The nanobody covered a patch of an ABM domain-containing protein from a Chloroflexota bacterium, made up of a helix, the loop that follows it and neighbouring strands. All structures and binding outcomes here were computed, and none was measured in an assay.

Target: MIVRALRLRVARPRVATFNALMRRQLALMREQPGLIYVRLARRILGDGGEEAILFEEWADADSLYAWVGPRLTEPRLVAGARELTEEIAVAHYEMLPEEGERDDAVDDQLPADVATPEFEGRAPGG

Starting nanobody: QVQLVESGGGLVQAGGSLRLSCAASGIILSKFPTAWYRQDPGKQRALVARILKSGKTKYDDSVKGRFTISRDNAKNTVHLQMNSLKPEDTAVYYCNAVDILRSASYWGQGTQVTVSS

Structure prediction before any mutation:
Amino acid sequence: MIVRALRLRVARPRVATFNALMRRQLALMREQPGLIYVRLARRILGDGGEEAILFEEWADADSLYAWVGPRLTEPRLVAGARELTEEIAVAHYEMLPEEGERDDAVDDQLPADVATPEFEGRAPGG
Amino acid sequence: QVQLVESGGGLVQAGGSLRLSCAASGIILSKFPTAWYRQDPGKQRALVARILKSGKTKYDDSVKGRFTISRDNAKNTVHLQMNSLKPEDTAVYYCNAVDILRSASYWGQGTQVTVSS
């Protein structure tokens, strides 16, 4: 599975319109073949603007390519949305397998002589 | 370094055929989406045909039934067989391969196809 994340910055006066257009974006994207999951998240910046993350989970590279084509770092957004942003950055990630899943291309085995990892610091509740 | 090199373009009469080839080095084409694009003067590049990692293909409606994209894994090449050529097929044709995890899109230099009436 491939994750595509768009980090978007929106100035305060444009936030309401941007969020309205992005609801449209999400609705349209949910019909796209091979899209498994899509969400928009945000944080509010010190100047009252917002930084949003559009998180997209795609079944495979083929499905994502069919959606975005060869210009991988170019956002594909509903008309008008890109113009409301001050900044957009696009990144792609491979979703790593969890315990019980197998992917021979990912080396995630601890050497036999490595102790079981623990979280740093004291255990909670102590 | 990834390099894509197109060949096989040229001048051909309407109704004729051409076979475009894209040879790759520094990338294994069978592991990535690849495609042929065309560019008309003053316009953006437009998809002609693509072949996905899975082998699934897609064609622009204007070329369906006339063009065939294929991949030769042993030679690390992708081809576009262009049959029943028309003057409107005249363009520069580009090979493209995409490595999503590296956020990299690779292009060749292009090959001119000119179809005379």
């Amino acid at each position: 599975m491939i994750v595509r994340a768009l980090r978007l910055r929106v100035a305060r006066p444009r936030v309401a319109t941007f969020n309205a257009l992005m609801r449209r974006q999400l609705a349209l994207m949910r019909e796209q073949p091979g899209l498994i999951y899509v969400r928009l998240a945000r944080r509010i910046l010190g100047d009252g603007g917002e930084e949003a993350i559009l998180f997209e989970e795609w079944a495979d590279a083929d499905s994502l390519y069919a959606w975005v084509g060869p210009r991988l770092t170019e956002p594909r957004l509903v008309a008008g949305a890109r113009e409301l942003t001050e900044e957009i950055a696009v990144a792609h990630y491979e979703m790593l397998p969890e315990e019980g899943e197998r992917d021979d291309a990912v080396d995630d085995q601890l050497p036999a002589d490595v102790a079981t990892p623990e979280f740093e610091g004291r255990a909670p509740g102590g | 370094q990834v390099q894509l090199v197109e060949s096989g373009g040229g001048l051909v009469q309407a109704g004729g055929s051409l076979r475009l080839s894209c040879a790759a080095s520094g990338i294994i084409l069978s592991k990535f989406p690849t495609a042929w694009y065309r560019q008309d003067p003053g316009k953006q590049r437009a998809l002609v045909a693509r072949i996905l990692k899975s082998g699934k293909t897609k064609y622009d409606d204007s070329v369906k039934g006339r063009f065939t994209i294929s991949r030769d894994n042993a030679k690390n090449t992708v081809h576009l067989q262009m049959n029943s050529l028309k003057p409107e097929d005249t363009a520069v044709y580009y090979c493209n391969a995409v490595d999503i995890l590296r956020s990299a899109s690779y292009w060749g230099q292009g090959t001119q196809v000119t179809v005379s009436s």

Residues are numbered sequentially along each chain, not by an antibody scheme. At the start, the binder's P33, Y37, R50 and V98 surrounded the target's Y65, while its CDR2 hydrogen-bonded to the target's D62. From CDR3, I100 and L101 reached the helix and strands, and S105 held the backbone of the target's P70. Each variant was compared with the reference, the best design up to that point.

P33I in CDR1, together with S103T in CDR3, was predicted to improve binding. I33 lay against the target's Y65 as proline had, and T103 kept the hydrogen bond to the target's H92. The binder's R50 gained a salt bridge to D62, while S54 lost its side-chain hydrogen bond there and L101 left the target's I2. Neither substitution could be credited alone, and both were carried into the new reference.

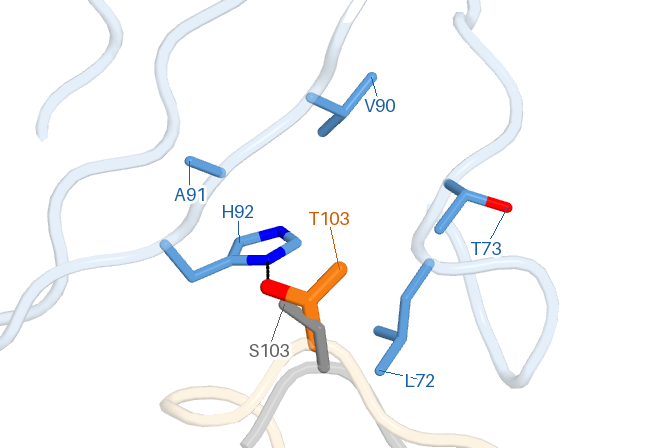
S103T near the target's L72, T73 and H92, with the old side chain gray, the new one orange and target residues blue. Dashes in these pictures mark polar contacts in a single prediction; the discussion ignores those that don't recur across predictions.

Pairing I100L with L101K in CDR3 was predicted to impair binding severely. I100 had touched the target's A61, L64 and H92, with a backbone hydrogen bond to H92, and L101 had rested against Y93 and E94. The variant could not be placed reliably. Altered branching at 100 or a charge at 101 might have been responsible.

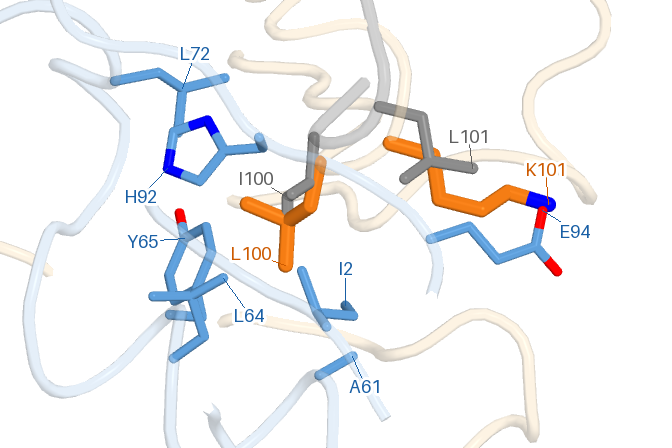
I100L and L101K among the target's I2, A61, L64, H92 and E94.

The combination of L52W in CDR2 and I100F in CDR3 ranked far lower. Aromatic rings replaced both the leucine beside the target's D62 and the isoleucine against A61, L64 and H92. No dependable binding mode emerged, and this variant alone could not show which ring was at fault.

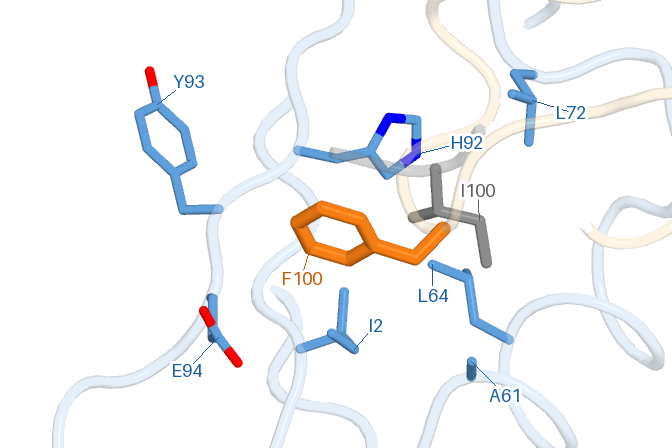
I100F overlaid on the reference pose near the target's A61, L64, L72 and H92.

I100N was predicted to diminish binding sharply. The model found no convincing placement once a polar amide replaced the hydrocarbon touching the target's A61, L64 and H92. This largely nonpolar site probably offered little to compensate for stripping water from an asparagine.

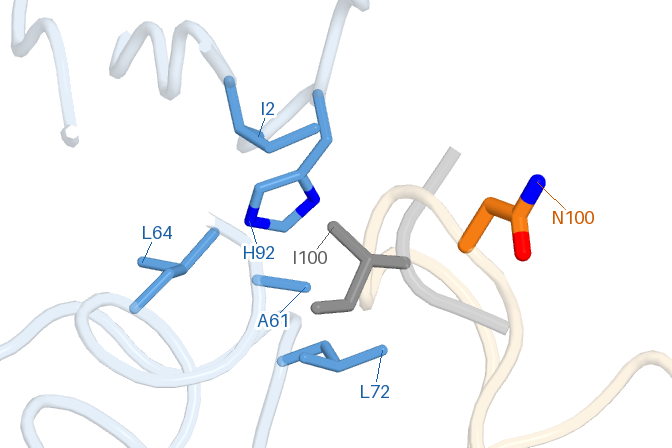
I100N overlaid on the reference pose beside the target's A61, L64 and H92.

N96M, at the base of CDR3, ranked far below the reference. The asparagine had only grazed the target's Y65 and P70, yet with methionine the complex became uncertain. The longer side chain may have lacked room.

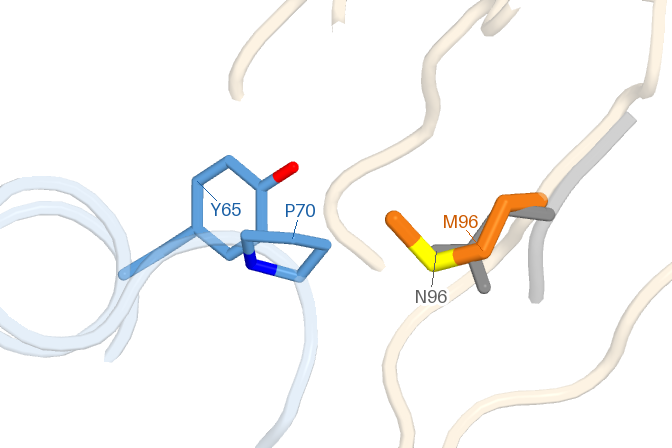
N96M beside the target's Y65 and P70.

With L52F, binding was predicted to be impaired. Phenylalanine met the target's D62 as leucine had, and a large nonpolar ring is plausibly a poor neighbour for a carboxylate. The binder also gained a salt bridge from K56 to D62, and contacts from I100 to I2 and from T103 to T73, so the contacts alone did not explain the decline.

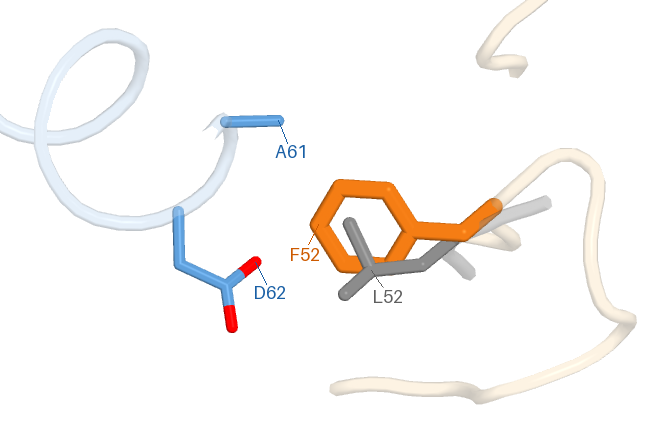
L52F next to the target's A61 and D62.

N96S left predicted binding about the same and was not kept. Like asparagine, serine only brushed the target's Y65 and P70, suggesting that a small residue sufficed and the amide was dispensable.

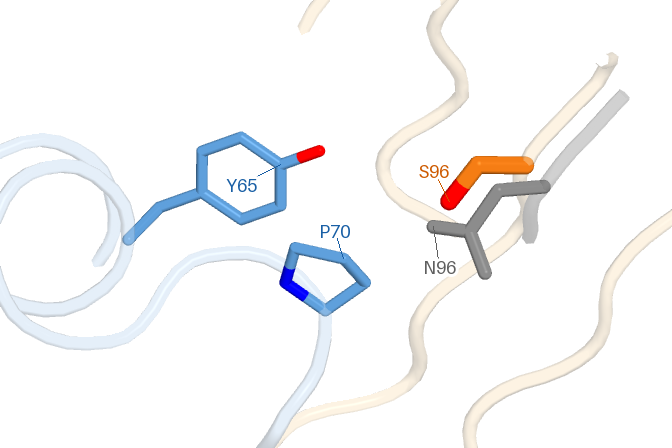
N96S near the target's Y65 and P70.

A large drop in rank followed S105D in CDR3. Serine had hydrogen-bonded to the backbone of the target's P70, whereas aspartate merely skimmed the loop from P70 to T73. A carboxylate cannot donate to a backbone carbonyl as a hydroxyl can, which may explain the loss. The binder's L52 also left D62 and V98 left Y65. New contacts from I100 to I2 and L72, and a hydrogen bond from T103 to the H92 backbone, did not compensate.

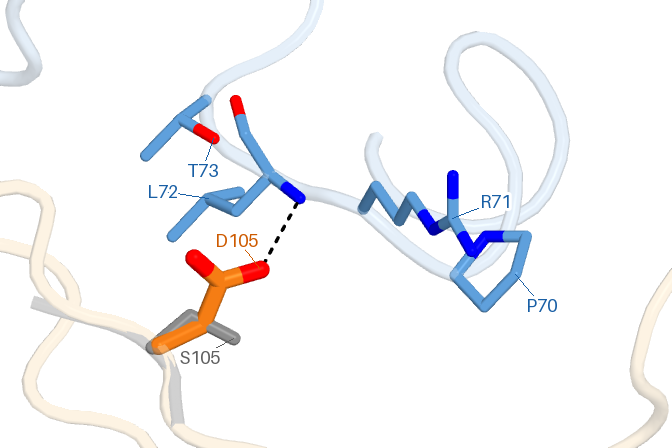
S105D along the target's P70, R71, L72 and T73, with the old binder overlaid on the new pose.

A35V in CDR1 was predicted to diminish binding. Valine pressed against the target's Y65, which alanine had scarcely reached, but the binder's I33 lost Y65 and V98 lost P70. The added bulk seemed to gain its contact at its neighbours' expense.

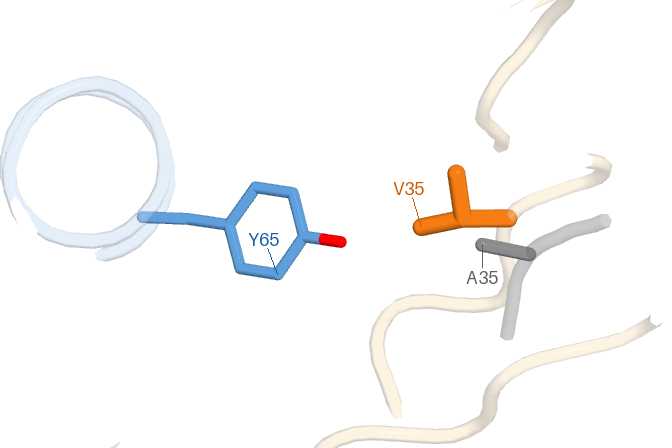
A35V facing the target's Y65.

N96Y was predicted to impair binding greatly. Replacing the asparagine's light touch on the target's Y65 and P70 with a ring left no trustworthy pose. With methionine disruptive and serine tolerated, limited space was the simplest inference.

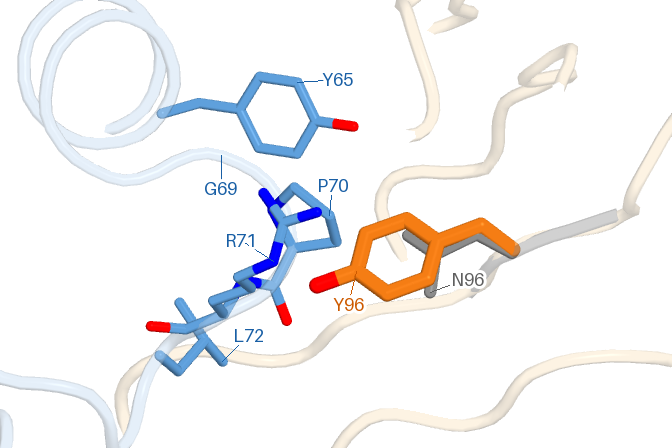
N96Y overlaid on the reference pose near the target's Y65, G69 and P70.

Made together in CDR3, D99S and I100T ranked much lower. D99 had been in marginal contact with the target's L72, and I100 had nestled against A61, L64 and H92. The variant's placement was unreliable. A smaller, more polar residue at 100 echoed I100N, but the loss of D99 could also have mattered.

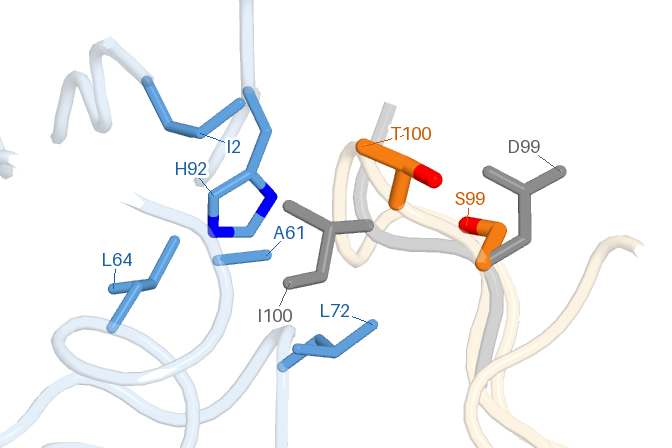
I100T and D99S overlaid on the reference pose near the target's A61, L64, L72 and H92.

I100F on its own was predicted to boost binding. The ring kept isoleucine's contacts with the target's A61, L64 and H92 and extended to I2, Y65, V68 and L72. Hydrogen bonds to H92 from the binder's backbone at 100 and from T103 disappeared, so fuller occupation of a hydrophobic pocket apparently outweighed them. This variant became the reference, and it implicated tryptophan, alone or in combination, in the earlier L52W and I100F result.

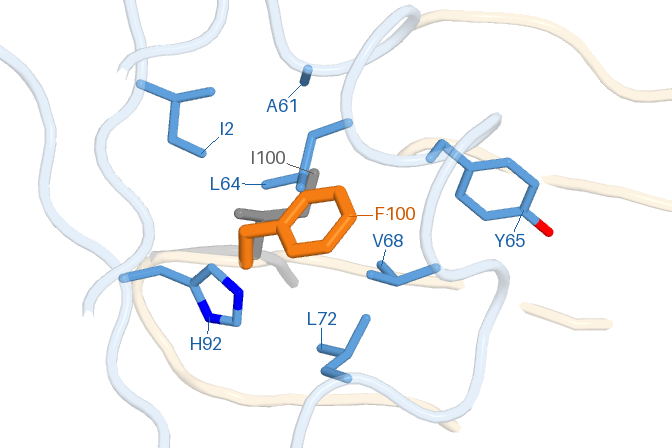
I100F among the target's I2, A61, L64, Y65, V68, L72 and H92.

L52G ranked higher and was carried forward. Glycine hardly reached the target's D62, which leucine had leaned on, and the binder's R50 lost its salt bridge to D62. Lost contacts do not explain a gain. Taken with the phenylalanine and tryptophan variants, though, the result suggested that nonpolar bulk here crowded the interface or shielded D62 from water.

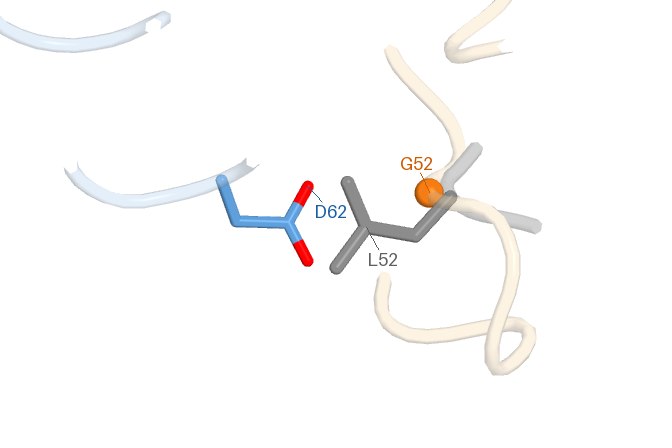
L52G beside the target's D62.

For D99Y, the prediction was greatly diminished binding. The aspartate had only skirted the target's L72, yet the tyrosine variant had no credible pose. The contacts gave no explanation, although D99 may have helped to shape CDR3.

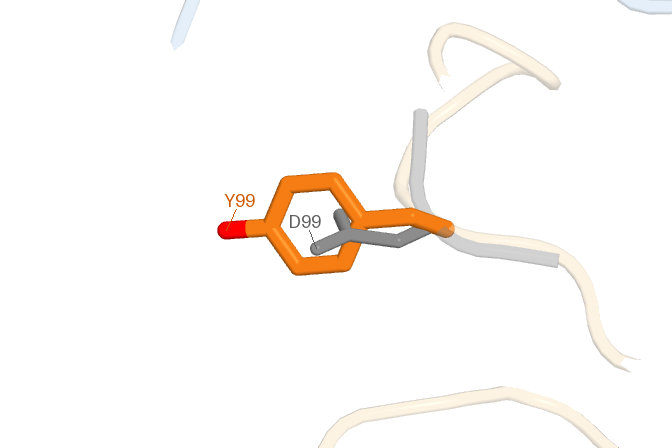
D99Y overlaid on the reference pose, with no target residue close enough to be drawn.

L101F ranked far beneath the reference. Leucine had fitted against the target's I2, Y93 and E94, and with phenylalanine the binder could not be positioned with confidence. This strand surface may have been too shallow for a rigid ring.

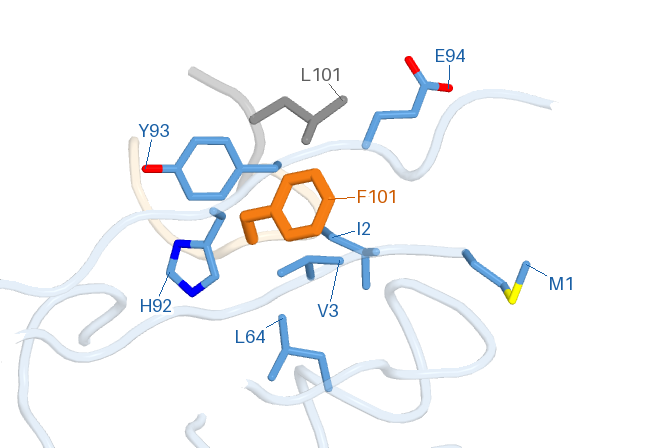
L101F overlaid on the reference pose near the target's I2, Y93 and E94.

The best design overall carried P33I, L52G, I100F and S103T. It ranked far higher than the starting nanobody, and its interface was predicted with confidence.

Final nanobody: QVQLVESGGGLVQAGGSLRLSCAASGIILSKFITAWYRQDPGKQRALVARIGKSGKTKYDDSVKGRFTISRDNAKNTVHLQMNSLKPEDTAVYYCNAVDFLRTASYWGQGTQVTVSS

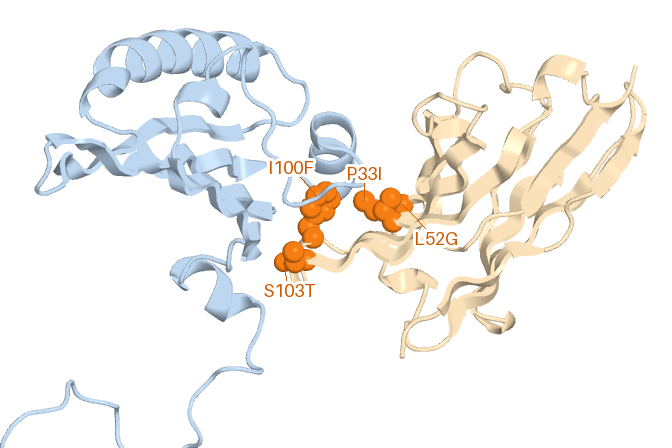
The final complex, with the target pale blue, the binder pale orange and side chains that differ from the start as orange spheres.

For this target, the predictions favored a hydrophobic interface centred on an aromatic residue at binder position 100, filling the pocket between the target's helix, loop and strands. Beside it, they favored leucine at 101 against I2, Y93 and E94. The binder's I33, Y37, R50 and V98 enclosed the target's Y65, with Y37 supplying a hydrogen bond. The target's P70 was held by Y37, V98 and W107, and by a small hydrogen-bond donor at 105.

The predictions also favored small residues at binder positions 35, 52 and 96, and keeping aspartate at 99. They disfavored a polar side chain at 100, a carboxylate at 105 and aromatic rings at 52, 96, 99 or 101. Polar contacts with the target's D62 and H92 appeared expendable, and added bulk was predicted to pay off where a pocket was there to receive it.